The starting design was a 112-residue nanobody modelled against a universal stress protein from Bacillales. Every structure and every change in binding described here was computed, not measured.

Target sequence: MFRKILLPIDGSEHSKRAVDAAISICKGKNQCRITLLTIQHSLPLWIGEMAFAYAEVETKLEKECNDMLSPFKERIQAEGVVCQSLVIKSSSPAYEIYSIAKDHNFDLIVMGSRGLGKVSELWLGSVSHTVVQQAPCPVLVVK

Starting nanobody: EVQLVESGGGLVQAGGSLRLSCVASGIDISNHLMAWYRQPPGNERDWVATIYSDYISYADSVKGRFTVSRDNAKNTLYLQMNSLEPEDTATYYCWDSANDIWGQGTLVTVSS

This is the structural model for those sequences.
Amino acid sequence: MFRKILLPIDGSEHSKRAVDAAISICKGKNQCRITLLTIQHSLPLWIGEMAFAYAEVETKLEKECNDMLSPFKERIQAEGVVCQSLVIKSSSPAYEIYSIAKDHNFDLIVMGSRGLGKVSELWLGSVSHTVVQQAPCPVLVVK
Amino acid sequence: EVQLVESGGGLVQAGGSLRLSCVASGIDISNHLMAWYRQPPGNERDWVATIYSDYISYADSVKGRFTVSRDNAKNTLYLQMNSLEPEDTATYYCWDSANDIWGQGTLVTVSS
């Protein structure tokens, strides 16, 4: 049975439903835990040439990520599920997701089918599509 | 054999500081996704902080007071706890995600 769930989150409606699905899988099970993962986009190098502006923008983005994660952590904890969160910086979200799952032996990835950018309803977003193709474990895509 | 061993716990007065250590043996924990958890008396295990490579995330209740660090040369994860409050009283555990192992824990007691 699933014990270590990786749950990438970006605040989209699909992402919110992914939280509910992960809770449903883990709820009431001893030793099931959820890792919330948010990937903050790396800032372009040209912003770094304006060092004071870079630091201010980076601090704002980090605060926005933490504010977005807080209600999800509360929901998971309220259901009695052990959880933790991690914010990382990368321009390659899919790569980070499947690499973390591989390197740290996650046994399930639960994620929304699309992110904040809302593409057409035809198919998976680019991140979830790549994760499904590359992941070392089952992927539950929540529409 | 793969082990995590926590140490550094003890009795401290409110406002004090302690540094906890989590020494890994049988594995190299460099860049591992690892976490600190705590279990207050009579309560469930609460998340404290997570480290992955150089990325660190903290629970809101400890942010600004606790600092996680890692010494790869000593294969050790640290939790520096400052401005301790009685509510920080708990058994503190480290966890390694890659091997899904816990240490045995170290007790921290904060008296008022």
């Amino acid at each position: 049975m699933f014990r270590k769930i990786l749950l990438p989150i970006d605040g989209s409606e699909h992402s919110k439903r992914a939280v509910d699905a992960a809770i449903s899988i883990c709820k009431g099970k001893n030793q099931c835990r959820i890792t919330l993962l948010t990937i903050q986009h790396s800032l372009p190098l040209w912003i770094g040439e304006m060092a004071f502006a870079y630091a201010e923008v980076e601090t704002k983005l980090e605060k926005e990520c933490n504010d977005m994660l807080s209600p999800f952590k509360e929901r998971i904890q309220a259901e009695g599920v052990v959880c933790q969160s991690l914010v990382i910086k990368s321009s390659s979200p899919a790569y980070e997701i499947y690499s973390i799952a591989k390197d740290h032996n996650f046994d399930l990835i639960v994620m929304g089918s699309r992110g904040l950018g809302k593409v057409s309803e035809l198919w998976l977003g680019s991140v979830s599509h790549t994760v499904v193709q590359q992941a070392p474990c089952p992927v539950l895509v929540v529409k | 054999e793969v082990q995590l061993v926590e140490s550094g716990g003890g009795l401290v007065q409110a406002g004090g500081s302690l540094r906890l250590s989590c020494v890994a043996s049988g594995i190299d924990i460099s860049n591992h996704l690892m976490a600190w958890y705590r279990q207050p008396p009579g309560n469930e295990r609460d998340w404290v902080a997570t480290i992955y490579s150089d990325y660190i995330s903290y629970a809101d209740s400890v942010k600004g007071r606790f600092t996680v660090s890692r010494d790869n040369a000593k294969n050790t994860l640290y939790l520096q706890m400052n401005s301790l409050e009685p509510e920080d009283t708990a058994t503190y555990y480290c966890w390694d995600s890659a091997n899904d192992i816990w240490g045995q824990g170290t007790l921290v007691t904060v008296s008022s």

Residues are numbered sequentially along each chain, not by an antibody scheme. The nanobody's CDR2 lay along the target strand from Gln84 to Lys89, with framework residues Tyr37 and Trp47 resting near that strand's beginning. In CDR1, Leu33 met target His104 and Phe106. CDR3 reached a basic patch formed by target Arg3, Lys4 and Arg33. This was the first working design.

Predicted binding fell sharply after Asp100→Glu. The CDR3 aspartate had formed salt bridges with target Arg3 and Arg33 and leaned against Lys4, whereas the variant could not be placed reliably. Glutamate keeps the charge but adds a methylene group, so the acid's reach probably mattered as well as its charge. Asp100 stayed.

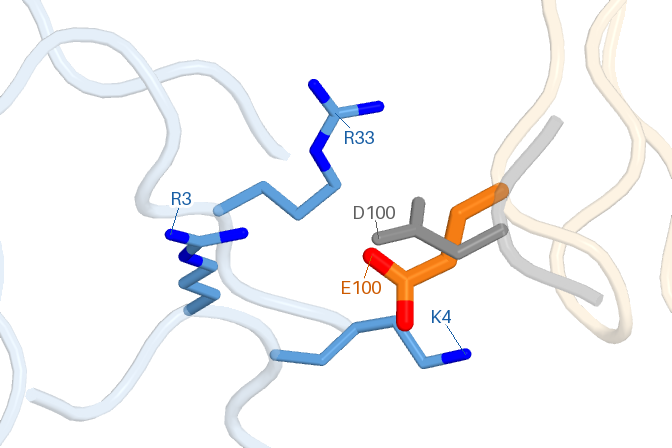
Asp100→Glu beside target Arg3, Lys4 and Arg33, with the old side chain gray, the new one orange and target residues blue. Each close-up shows one of several predicted models, with close polar atoms joined by dashes; the text goes by what most predictions agree on, which may be fewer bonds.

Relative to the working design, Leu33→His greatly weakened the predicted association and was dropped. Leucine had nestled against target His104 and Phe106 while its backbone hydrogen-bonded to His104. No dependable pose emerged for the variant, but a flat, polar imidazole may be a poor substitute for a branched hydrocarbon against those rings.

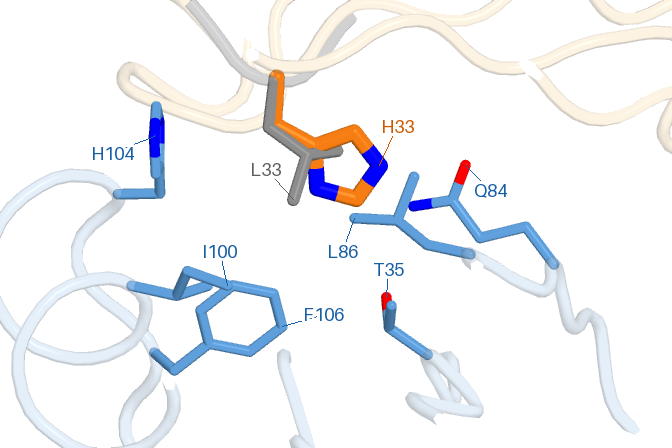
Leu33→His laid onto the earlier pose, near target Leu86, Ile100, His104 and Phe106.

The complex bearing Leu33→Glu was likewise predicted to be far looser, and its geometry was uncertain. In leucine's place beside target Phe106, a carboxylate would have to shed water with little in return. Both replacements suggested that this position needs a nonpolar side chain, and leucine remained.

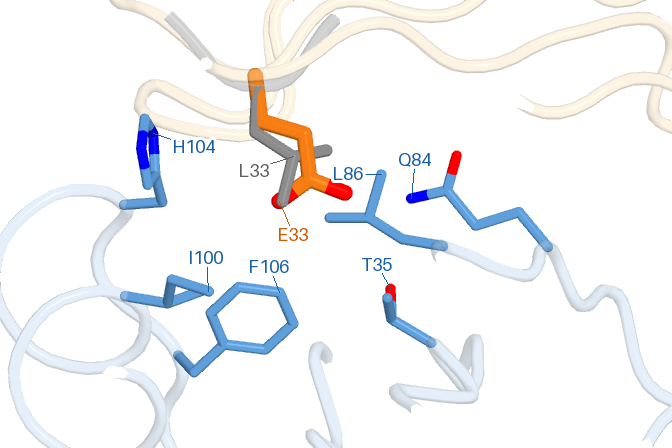
Leu33→Glu superimposed on the earlier pose, near target Leu86, Ile100, His104 and Phe106.

Computed affinity improved after Asn31→Lys, and this variant became the working design. The CDR1 residue only grazed target His104, as asparagine and as lysine alike. The new positive charge found no salt-bridge partner, so the contacts did not explain the gain.

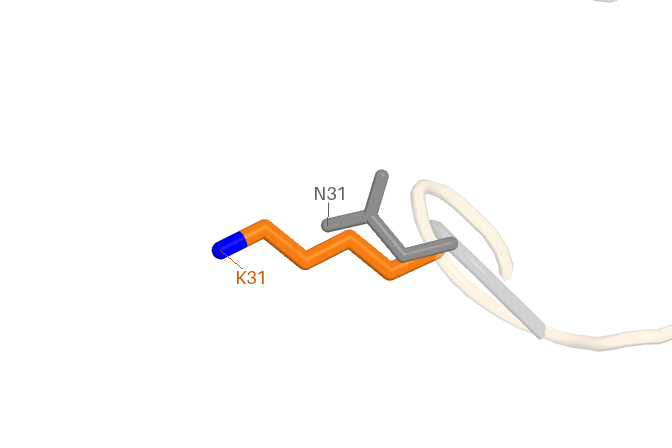
Asn31→Lys, with no target residue close enough to be drawn.

Carrying Asp100→Trp, the nanobody was expected to bind far worse than the working design. The edit removed the acid that paired with target Arg3 and Arg33, and no trustworthy arrangement was found. A bulky, neutral indole cannot form salt bridges and may also have crowded the patch. It was set aside.

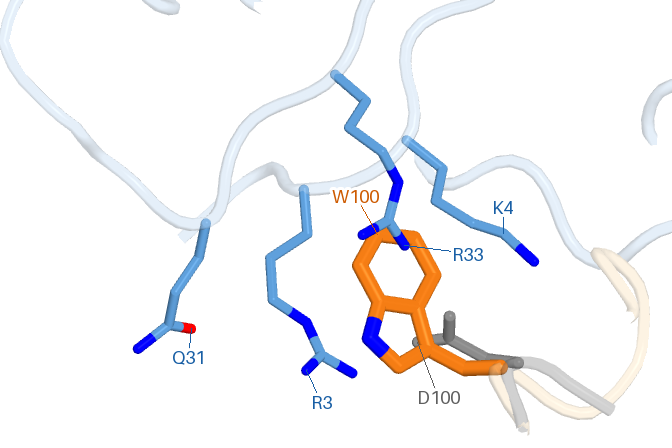
Asp100→Trp laid onto the earlier pose, beside target Arg3, Lys4, Gln31 and Arg33.

The Lys31→Asn/Ser57→Lys variant was a much weaker binder in the prediction and was not kept. In the working design, Lys31 skimmed target His104 and Ser57 lightly brushed target Ser85, Leu86 and Val87. The variant had no clear pose. A long, charged lysine may fit badly against that strand, but the earlier gain at position 31 was undone too, so the effects could not be separated.

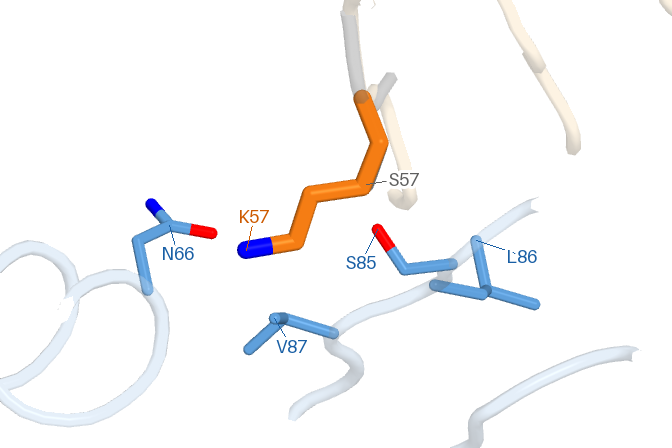
Ser57→Lys superimposed on the earlier pose, near target Asn66, Ser85, Leu86 and Val87.

Modelled binding improved after Ser57→Thr. Where serine had made only glancing contact, threonine pressed against target Ser85 and hydrogen-bonded to the backbone of Val87. It keeps the hydroxyl and adds a methyl group, which plausibly both filled space and steadied that bond. Elsewhere, binder Asp100 lost its salt bridge to target Arg3 but retained the one to Arg33. Thr57 joined Lys31 in the working design.

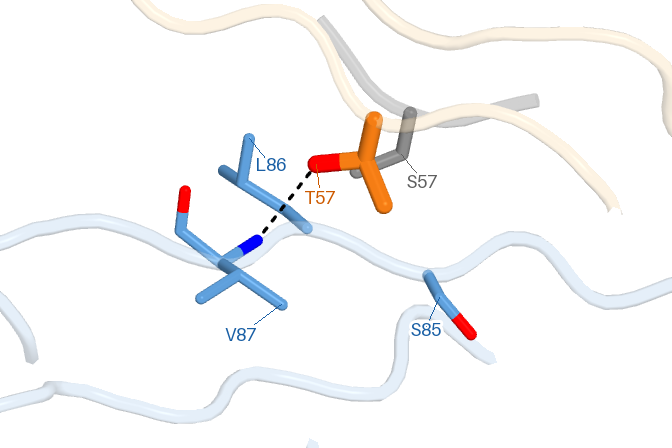
Ser57→Thr beside target Ser85, Leu86 and Val87.

Together, Ser53→Arg/Ser97→Leu strengthened the predicted association, and both were carried forward. In CDR2, Ser53 had lacked a lasting contact, whereas arginine formed a salt bridge with Glu96 on a target helix. In CDR3, Leu97 kept serine's backbone hydrogen bond to target Lys4 and added packing against Lys4, His104 and Phe106, whose methylenes and rings offer a fitting surface for leucine. Meanwhile, target Gln84 switched its hydrogen bond from binder Thr50 to Tyr37. Either edit, or both, could have supplied the gain.

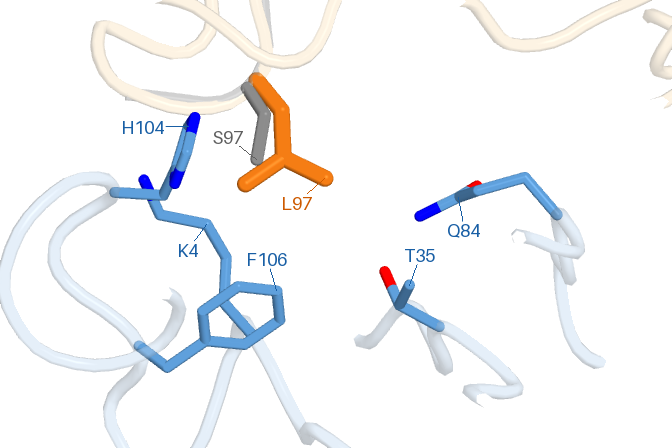
Ser97→Leu among target Lys4, Thr35, Gln84, His104 and Phe106.

With Tyr55→Gln, the complex was predicted to be far looser than with the working design. Like the CDR2 tyrosine, glutamine lay against target Ile88 and Lys89 and hydrogen-bonded to the Lys89 backbone. However, binder Tyr37 lost its hold on target Val82 and Gln84, and binder Trp47 left Gln84, although binder Leu33 gained contact with target Leu86. The broad aromatic ring may have helped seat the nanobody along the whole strand, and it was retained.

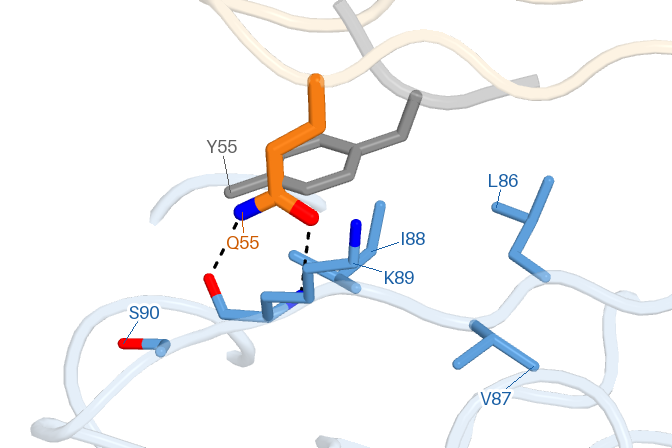
Tyr55→Gln beside the target stretch from Leu86 to Ser90.

Computed affinity dropped steeply after Lys31→His/Thr57→Val, and neither edit was adopted. Lys31 had hardly reached target His104, while Thr57 had rested on target Ser85 and Leu86 and bonded to the Val87 backbone. Valine has threonine's shape without its hydroxyl, making a lost hydrogen bond a reasonable suspect. With two edits and no reliable pose, the cause remained open.

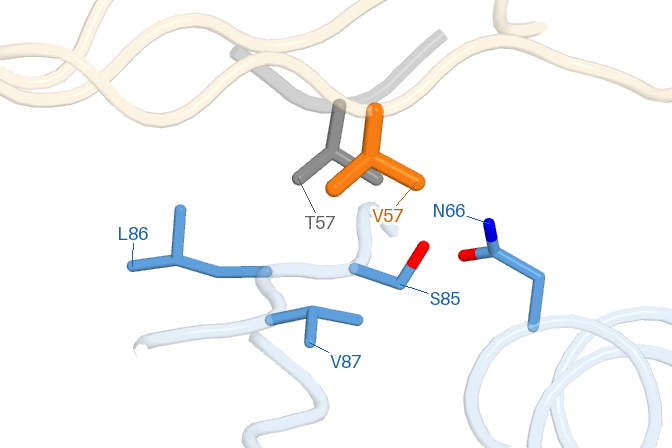
Thr57→Val near target Asn66, Ser85, Leu86 and Val87.

Carrying Asp100→Gln, the nanobody was expected to bind far worse, so aspartate again stayed. A neutral amide could not reproduce the salt bridge to target Arg33, and the variant's placement was uncertain. Alongside glutamate and tryptophan, this result suggested that the site wants a side chain that is both short and acidic.

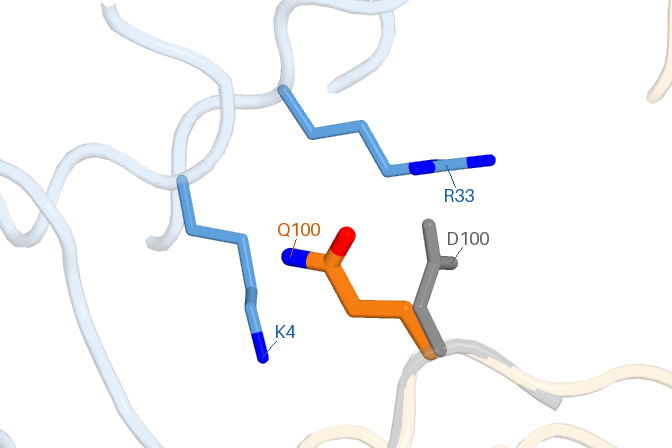
Asp100→Gln laid onto the earlier pose, beside target Lys4 and Arg33.

The Arg53→Lys variant was about the same as the working design in predicted binding, and Arg53 was left in place. Lysine made no persistent contact, giving up the salt bridge to target Glu96, while binder Trp102 newly met target Arg33. The bridge may have been worth little, or the new contact may have offset its loss. This hinted that Leu97 mattered more in the earlier pair without proving it, since lysine still carries a positive charge.

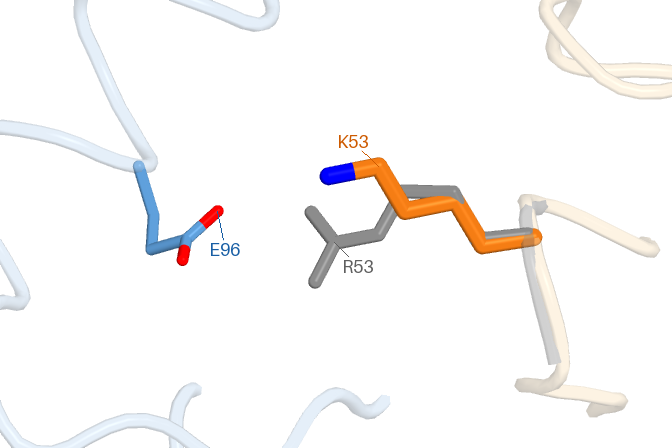
Arg53→Lys with target Glu96.

Predicted binding was greatly reduced after Tyr52→Met/Tyr55→Arg. Methionine preserved Tyr52's contacts with target Leu86, Ile100 and His104 and added Ile88. Arg55 still touched target Ile88 and found a hydrogen bond to Gln40, but it lost the bond to the Lys89 backbone and brought its positive charge close to that lysine's. Binder Thr50 also slipped off target Leu86. Repulsion was a plausible contributor, though neither edit was tested alone. Both tyrosines stayed.

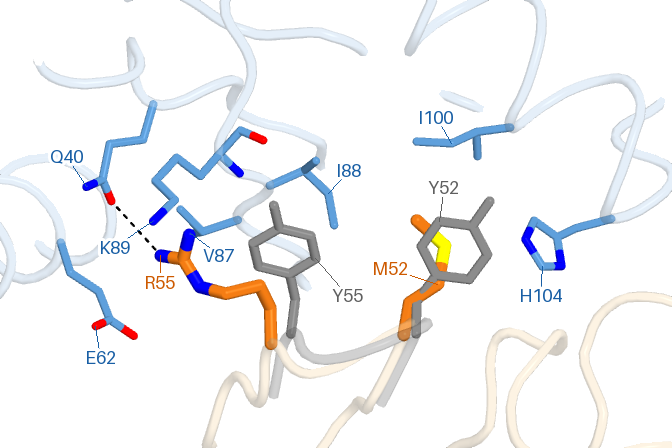
Tyr52→Met/Tyr55→Arg with target residues including Gln40, Ile88, Lys89, Ile100 and His104.

Relative to the working design, Tyr55→Val severely weakened the modelled association and was discarded. Valine reached only target Val87, forfeiting tyrosine's packing against Ile88 and Lys89 and its hydrogen bond to the Lys89 backbone. Binder Tyr52 picked up target Ile88, while binder Thr50 lost target Leu86. Hydrophobicity without tyrosine's reach was apparently not enough.

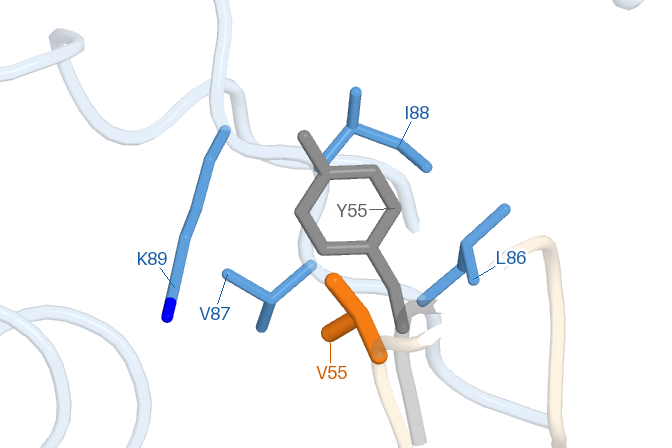
Tyr55→Val beside target Leu86, Val87, Ile88 and Lys89.

The complex bearing Tyr55→Val/Thr57→Asn was also predicted to be far looser, leaving the working design unchanged. Asparagine maintained the hydrogen bond to the target's Val87 backbone and lay against Leu86 and Val87 instead of Ser85 and Leu86. Val55 scarcely met the strand, and binder Thr50 lost both its bond to the target's Ser85 backbone and its contact with Leu86. Because Tyr55→Val had been very costly alone, this showed only that asparagine did not rescue it.

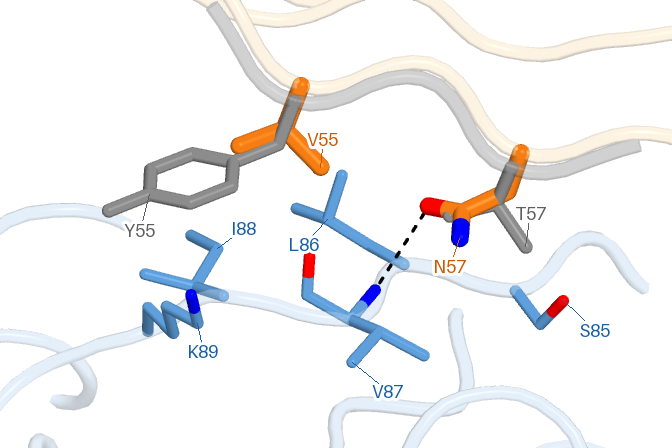
Tyr55→Val/Thr57→Asn along the target stretch from Ser85 to Lys89.

The best design overall carried Asn31→Lys/Ser53→Arg/Ser57→Thr/Ser97→Leu. It was predicted to bind far better than the starting nanobody, with a confidently modelled interface.

Final nanobody: EVQLVESGGGLVQAGGSLRLSCVASGIDISKHLMAWYRQPPGNERDWVATIYRDYITYADSVKGRFTVSRDNAKNTLYLQMNSLEPEDTATYYCWDLANDIWGQGTLVTVSS

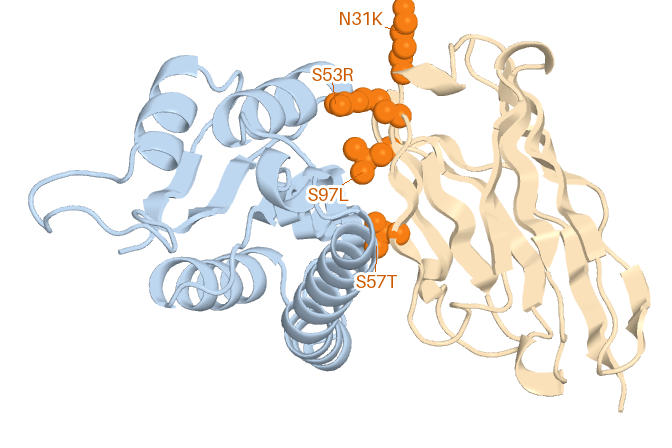
The whole final complex, with the target pale blue, the binder pale orange and the side chains that differ from the start as orange spheres.

The predictions favor a binder that follows the target's Gln84 to Lys89 strand, combining close packing with hydrogen bonds to its backbone. That means tyrosine at binder position 55 and a small, hydroxyl-bearing threonine at 57, with Tyr37, Trp47, Thr50 and Tyr52 supplying further contacts whose individual worth was not tested. Beside target His104 and Phe106, they favor nonpolar leucine at binder position 33 and probably at 97, and opposite target Arg33, a short, acidic aspartate at 100. Lysine at binder position 31 is preferred for no evident structural reason, while 53 accepts arginine or lysine. The binder edits they argue against are lengthening or neutralizing Asp100, making Leu33 polar or charged, and removing the ring of Tyr55. Less certainly, since these appeared only in paired edits, they also disfavor lysine or valine at 57 and a positive charge beside target Lys89.